# Mutations in a minibinder directed at 2-isopropylmalate synthase

The target was 2-isopropylmalate synthase from a Thorarchaeota archaeon.

Target sequence: MKFEKNFVKPRVSEDIPHHDSKEMDKIGKNIVLLDDKSYSGAGIRMTTRVVKGVTEDPGDYVDLHSHEVDQVFIFLGTPENDESLEVEFIFEDEIYQIKSPITVFVPKGVRHTQKIVRGSGRYITLLKEGTYV

Starting minibinder: NNLSPAERREKVRELRRKLRRYQRALRFLRKQAARAEASGDDDEAAEDRRLARRYEQHIERLREALRAQ

Co-folded model of the target and the binder:
Amino acid sequence: MKFEKNFVKPRVSEDIPHHDSKEMDKIGKNIVLLDDKSYSGAGIRMTTRVVKGVTEDPGDYVDLHSHEVDQVFIFLGTPENDESLEVEFIFEDEIYQIKSPITVFVPKGVRHTQKIVRGSGRYITLLKEGTYV
Amino acid sequence: NNLSPAERREKVRELRRKLRRYQRALRFLRKQAARAEASGDDDEAAEDRRLARRYEQHIERLREALRAQ
Repeated sequence: MKFEKNFVKPRVSEDIPHHDSKEMDKIGKNIVLLDDKSYSGAGIRMTTRVVKGVTEDPGDYVDLHSHEVDQVFIFLGTPENDESLEVEFIFEDEIYQIKSPITVFVPKGVRHTQKIVRGSGRYITLLKEGTYV
Repeated sequence: NNLSPAERREKVRELRRKLRRYQRALRFLRKQAARAEASGDDDEAAEDRRLARRYEQHIERLREALRAQ
């Protein structure tokens, strides 16, 4: 089949810098949907995390960090309640409380971190590079 | 101050919530800076410390706002 390799299966993400994988795995595993390892020359890295019922504010688990490329976060709720995911999102020294559904565009070089503080749903990330940078 | 007693209580609650968020974020950022220093990543440590000073400024402004209530 000419295009069989264009259908990419997900995989559990490797450890990445600035992220405490043990703490993050408690809320849900990080899944790579597409990157250069999945498809040579993809030029983007997409991940997802299904968030299982966070009932109380967890500890901090992602360092304030930046990337050399733009990044997108897409926060979605559940099919039953699209506003079901509550997020604390920090840009530099500004702390924002946001709720799904919402998309966050993170320009390159801007320090940021995010934390799921309550609820259930899914979020998707996209880096404009095929490897984690 | 032109706030009713109920409005003032709500303002104080909001200021306290914001203060706690900044204090928690500052503690985490200081741990991040310490890890960077320990690993010899001086550029990262300097950036973390610079940002921590901005958090300290936010915290001081929030404390002043609370004292004014």

All structures here were computed rather than measured, and each statement about binding is a prediction drawn from a modelled interface.

## 1. Isoleucine in place of Arg54

The first candidate altered Arg54, in the binder's second helix, which lay against the target's Asp93 and formed a salt bridge with it. With isoleucine there, binding was expected to decrease relative to the starting design.

The mutant could not be placed reliably on the target. A short hydrocarbon side chain has neither arginine's reach nor its charge, so losing the pairing with Asp93 was the likely cause. The starting design remained the current lead.

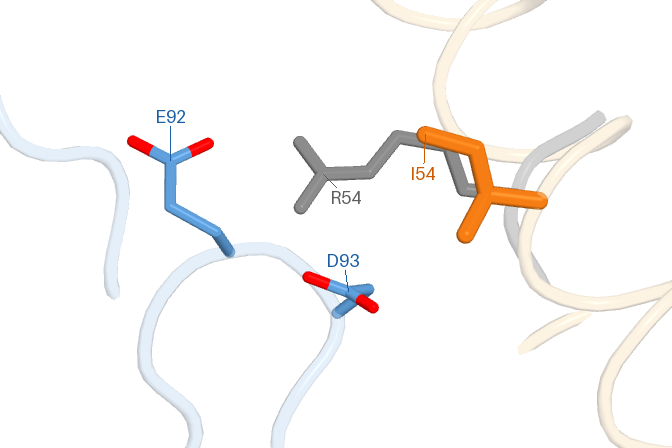
Isoleucine in place of Arg54 near target Glu92 and Asp93, with the old side chain gray, the new one orange and target residues blue. Only one of the repeated predictions is pictured each time, with dashes for its possible hydrogen bonds; the text counts only contacts that most of the models share.

## 2. Isoleucine in place of Arg35

Arg35, in the binder's first helix, formed a salt bridge with Asp63 in a target loop. Putting isoleucine there was predicted to make binding weaker.

Ile35 made no lasting contact with the target. The binder's Arg21 gained a salt bridge to target Glu88, but this apparently did not make up for the lost one, and the mutation was dropped.

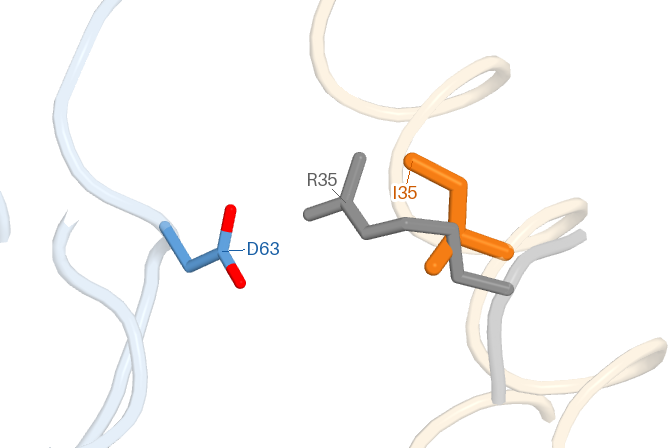
Isoleucine in place of Arg35, with target Asp63.

## 3. Arginine in place of Phe28

Phe28, in the first helix, rested on the target's Asp60, Val62 and Asp63. By prediction, arginine at this position made the binder hold the target about as well as before.

Arg28 lay against Asp60, formed a salt bridge with it and hydrogen-bonded to the backbone of Val62. Elsewhere, the binder's Glu47 and Leu51 met target Arg111, while Leu51 left Asp93. Polar bonds to this acidic loop seemed a fair exchange for aromatic packing, and the current lead kept Phe28.

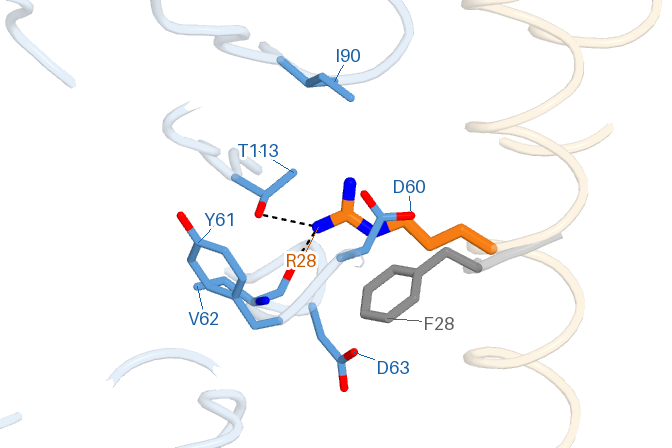
Arginine in place of Phe28, with target residues including Asp60, Val62 and Asp63.

## 4. Valine in place of Glu44

Glu44, early in the second helix, formed a salt bridge with the target's Arg111. Introducing valine decreased the predicted affinity.

No dependable bound arrangement emerged. Valine is shorter than glutamate, uncharged and less suited to a helix, and any of these differences might have mattered. Glu44 stayed.

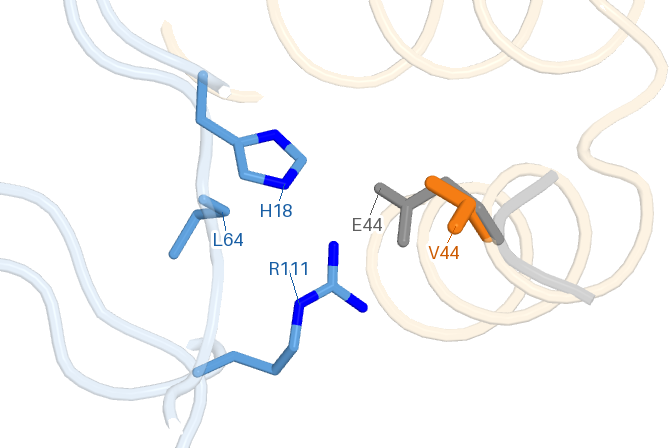
Valine in place of Glu44, overlaid on the earlier design's pose, with target His18, Leu64 and Arg111.

## 5. Arginine in place of Asp41

Asp41 sat in the loop joining the binder's helices and had no persistent contact with the target. The binder bearing arginine there outperformed the current lead in predicted binding.

Arg41 made no persistent contact either, so the contacts did not explain the gain. A more positive binder might suit this largely acidic target surface, but that was conjecture. The candidate became the current lead, and Arg41 was carried forward.

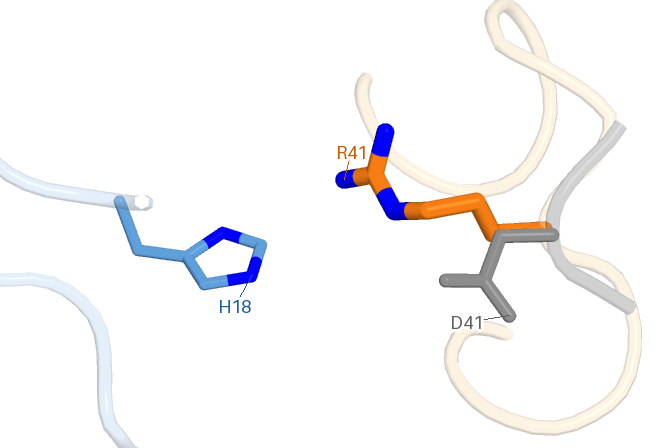
Arginine in place of Asp41, with target His18.

## 6. Phenylalanine in place of Tyr55

Tyr55, in the second helix, hydrogen-bonded to the backbone of target Glu92 and leaned on Asp93. With phenylalanine substituted, binding was expected to stay about level with the current lead.

Phe55, lacking the hydroxyl, lost the hydrogen bond, but it kept touching Asp93 and also reached target Ile95. The ring appeared to do much of the work, with added nonpolar contact perhaps offsetting the lost bond. Tyrosine was retained.

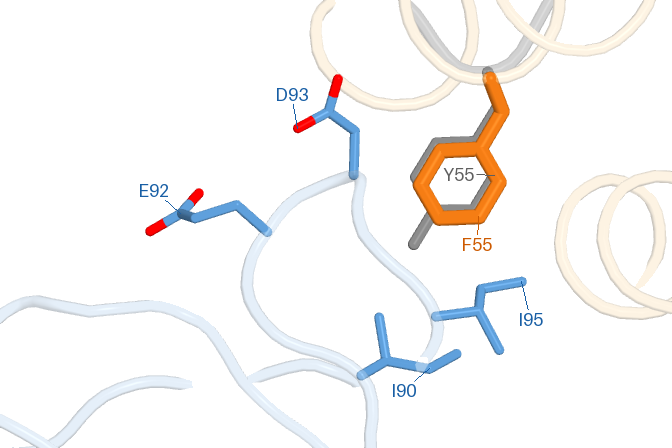
Phenylalanine in place of Tyr55, with target Ile90, Glu92, Asp93 and Ile95.

## 7. Aspartate in place of Leu51

In the current lead, Leu51 of the second helix nestled among the target's Leu64, Glu92, Asp93 and Arg111. Aspartate at this position was predicted to make binding much weaker.

Asp51 still touched Leu64 and formed a salt bridge with Arg111, but it lost Glu92 and Asp93. The binder's Leu29 also gained contact with target Leu64. The new ion pair probably could not repay the loss of leucine's fit and the cost of bringing a carboxylate near acidic residues. The mutation was discarded.

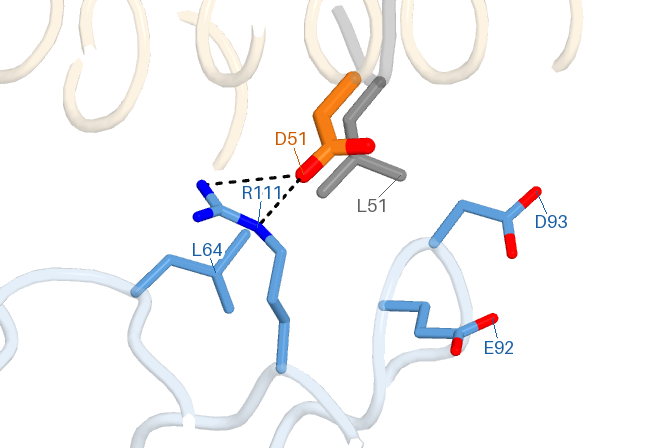
Aspartate in place of Leu51, with target Leu64, Glu92, Asp93 and Arg111.

## 8. Aspartate in place of Glu44

In the current lead's model, the binder's Glu44 only grazed the target's His18. According to the prediction, shortening it to aspartate made the binder engage the target far worse.

As with valine, the position of the bound mutant was uncertain. Aspartate preserved the negative charge, so charge alone was evidently not enough. Both replacements are shorter than glutamate and less favorable in a helix, which may have mattered, but so faint a contact could not explain the size of the loss. Glu44 was kept.

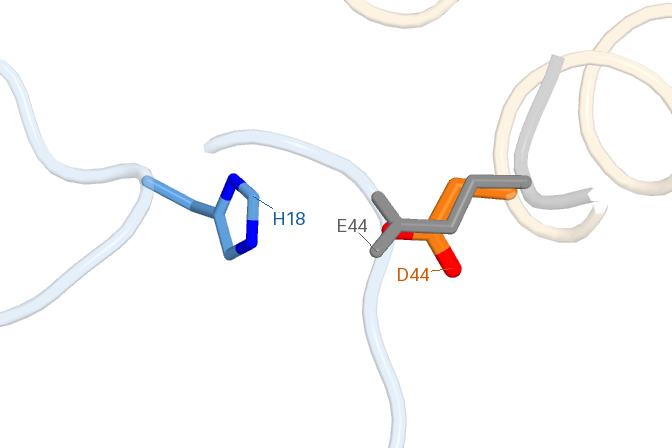
Aspartate in place of Glu44, overlaid on the earlier design's pose, with target His18.

## 9. Arginine in place of Gln32

Gln32, in the first helix, lay against the target's Asp63 and Leu64 and hydrogen-bonded to the Leu64 backbone. Introducing arginine sharply decreased the computed affinity.

The model gave no trustworthy placement for this candidate. Although a positive charge might seem suited to Asp63, the longer side chain may have been unable to reproduce glutamine's close fit to the backbone. The current lead was unchanged.

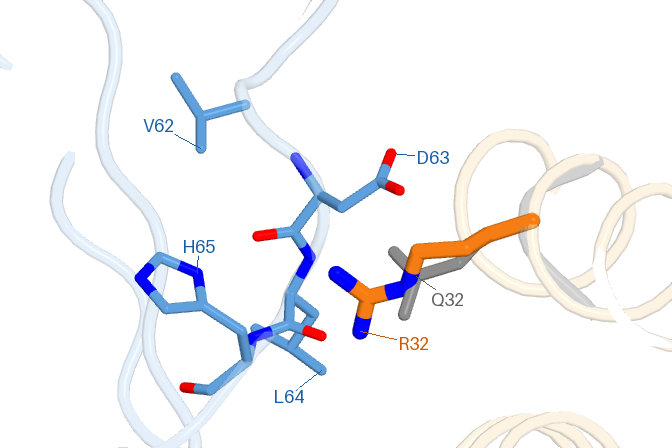
Arginine in place of Gln32, overlaid on the earlier design's pose, with target Val62, Asp63, Leu64 and His65.

## 10. Alanine in place of Arg35

The binder's Arg35 still formed its salt bridge with target Asp63. The binder bearing alanine there fell far short of the current lead in predicted binding.

Its bound position could not be established with confidence. Alanine favors helices, so poor helix formation was an unlikely explanation. Both alanine and isoleucine removed the charge that paired with Asp63, which pointed to the salt bridge as the common loss. Arg35 stayed.

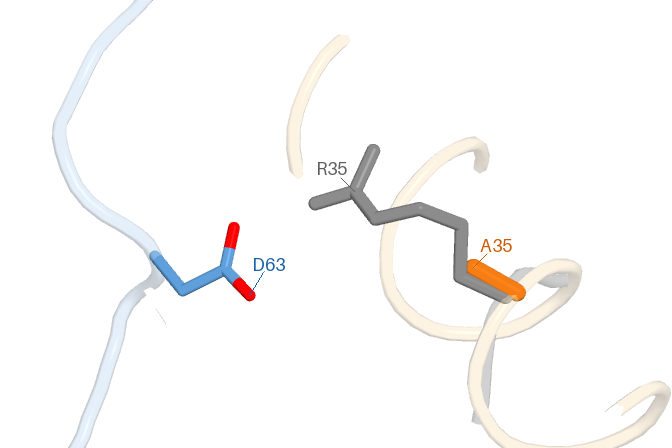
Alanine in place of Arg35, overlaid on the earlier design's pose, with target Asp63.

## 11. Tryptophan in place of Ala25

Ala25, in the first helix, only brushed the target's Tyr61, Ile90 and Ile95. With tryptophan in its place, binding was expected to increase greatly relative to the current lead.

Trp25 spread across Asp60, Asp63 and Leu64 in the target's loop and Ile90 and Thr113 in its strands. The binder shifted: its Arg21 left target Gln97 and formed a salt bridge with Asp60, though near the like-charged Lys115, and its Arg24 settled against Asp60. The binder's Phe28 and Gln32 lost contact with target Tyr61 and Asp63, respectively.

The broad indole ring probably filled space that alanine had left empty. This candidate, carrying Trp25 and Arg41, became the current lead.

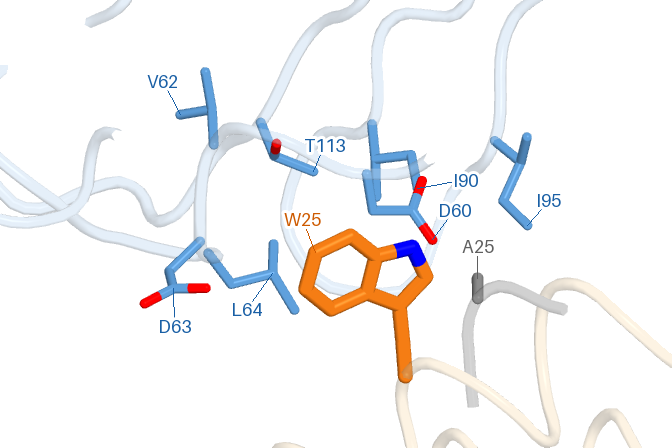
Tryptophan in place of Ala25, with target residues including Asp60, Asp63, Leu64, Ile90 and Thr113.

## 12. Leucine in place of Trp25

The binder's Trp25 now spanned the target's Asp60, Asp63, Leu64, Ile90 and Thr113. Exchanging it for leucine was predicted to make binding far weaker.

Leu25 reached only Ile90 and Ile95. The binder's Arg21 gave up its salt bridge with target Asp60 and moved onto Ile95, while its Arg24 paired with Glu88. Taken with alanine, the result suggested that a nonpolar side chain was not sufficient, and that the site needed one broad enough to join loop and strands. Trp25 was kept.

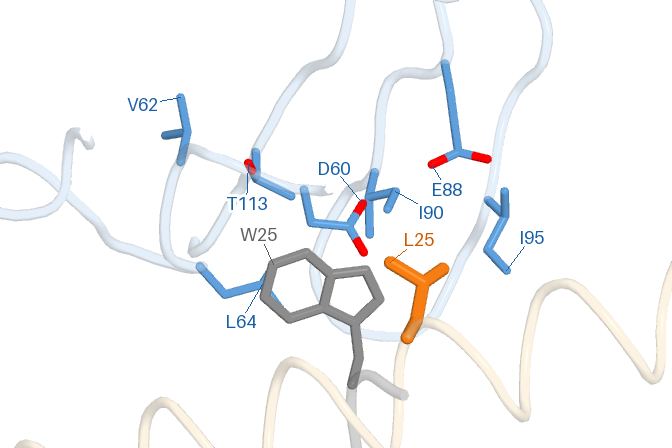
Leucine in place of Trp25, with target residues including Asp60, Leu64, Ile90, Ile95 and Thr113.

## 13. Phenylalanine in place of Leu29

Leu29, one helical turn from Trp25, touched the target's Leu64. In the prediction, phenylalanine there made the binder hold the target much worse.

No convincing complex was obtained. The larger, rigid ring may not have fitted where leucine did, beside a target residue that Trp25 also touched. The mutation was not adopted.

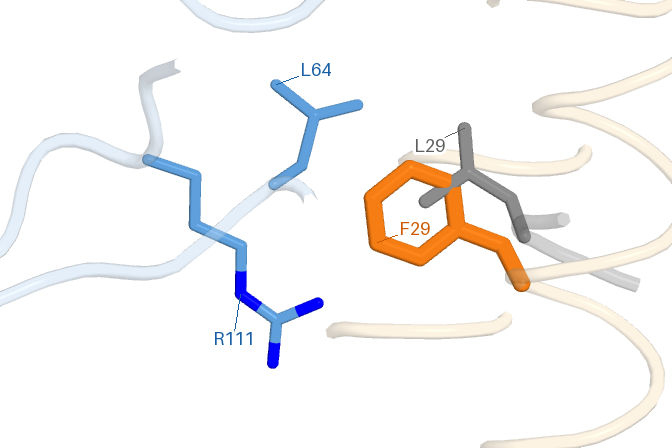
Phenylalanine in place of Leu29, with target Leu64 and Arg111.

## 14. Isoleucine in place of Leu51

The binder's Leu51 now contacted the target's Glu92, Asp93 and Arg111. Introducing its isomer, isoleucine, greatly decreased the predicted affinity.

Ile51 touched Leu64 and Arg111 but lost Glu92 and Asp93, and the binder changed position. Its Arg21 traded the salt bridge with target Asp60 for contact with Ile95 and Gln97, its Arg24 paired with Asp57, and Trp25 lost Asp63. Isoleucine branches closer to the backbone than leucine, so shape was the likely difficulty. Leu51 remained.

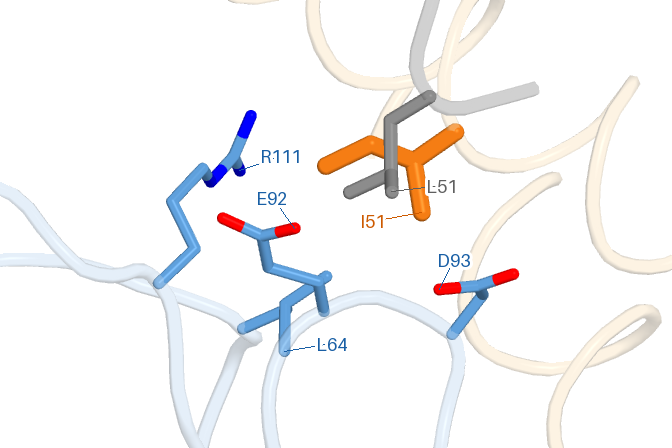
Isoleucine in place of Leu51, with target Leu64, Glu92, Asp93 and Arg111.

## 15. Methionine in place of Leu29

This candidate replaced the binder's Leu29, which lay against target Leu64, with methionine. It was predicted to underperform the current lead by a wide margin.

Met29 kept Leu64 and extended to Arg111. The binder's Arg50 paired with target Glu92, but its Glu47 came near that same negative charge. Trp25 gained Ile95 while losing Asp60, Asp63 and Thr113. Methionine and phenylalanine both reach farther than leucine, and extra length here plausibly disturbed the seating of the tryptophan. Leu29 was retained.

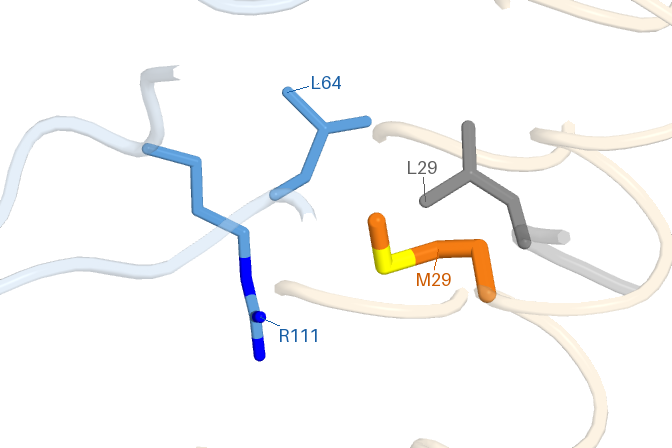
Methionine in place of Leu29, with target Leu64 and Arg111.

## 16. Phenylalanine in place of Leu51

Phenylalanine replaced the binder's Leu51, which lay against target Glu92, Asp93 and Arg111. Binding was expected to decrease relative to the current lead.

Phe51 kept Glu92 and Arg111 but lost Asp93, and a backbone hydrogen bond between the binder's Glu47 and target Arg111 disappeared. Like aspartate and isoleucine, phenylalanine apparently could not match leucine's fit between these target loops. The current lead stood.

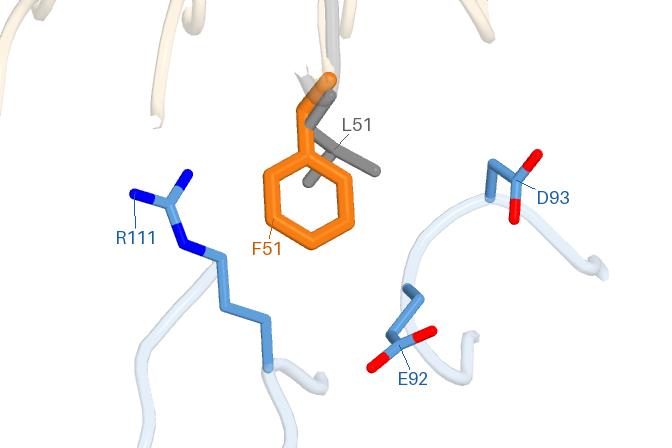
Phenylalanine in place of Leu51, with target Glu92, Asp93 and Arg111.

## What the target asked of a binder

The best design overall was candidate 11, with tryptophan in place of Ala25 and arginine in place of Asp41. It was predicted to bind far better than the starting design, and its interface was modelled with confidence.

Final minibinder: NNLSPAERREKVRELRRKLRRYQRWLRFLRKQAARAEASGRDDEAAEDRRLARRYEQHIERLREALRAQ

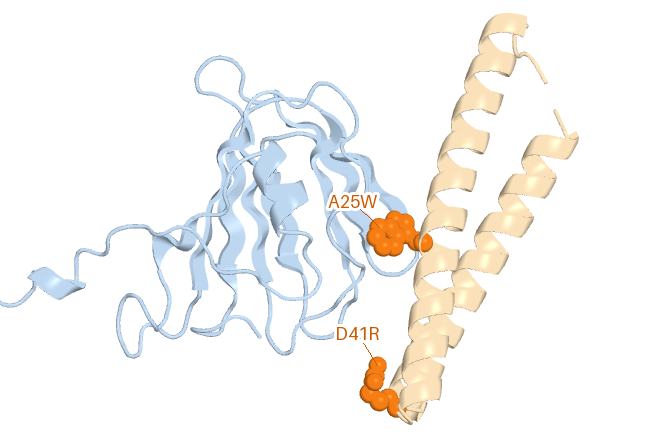
The whole final complex, with the target pale blue, the binder pale orange and the side chains that differ from the start as orange spheres.

On the binder's first helix, the predictions favored a broad aromatic side chain at position 25, where tryptophan joined the target's Asp60–Leu64 loop to Ile90 and Thr113. Beside it, leucine suited position 29, and Arg21 and Arg24 paired with target Asp60. Position 28 accepted phenylalanine or arginine, although this was tested only before Trp25 arrived.

On the second helix, the predictions favored leucine at position 51, arginine at 54 and an aromatic ring at 55, with or without a hydroxyl. These gathered around target Asp93, along with the binder's Tyr22 and His58, while the binder's Asp48 paired with target Arg111. Those last residues, like Arg21 and Arg24, were never mutated.

The predictions also favored Arg41, Gln32, Arg35 and Glu44, although none was among the final model's steady contacts and all were tested before Trp25 was introduced. They weighed against a smaller side chain at position 25, a longer one at 29 or 32, a shorter one at 44, and loss of the positive charge at 35 or 54. At position 51, they argued against an acid, a bulky ring and even leucine's own isomer.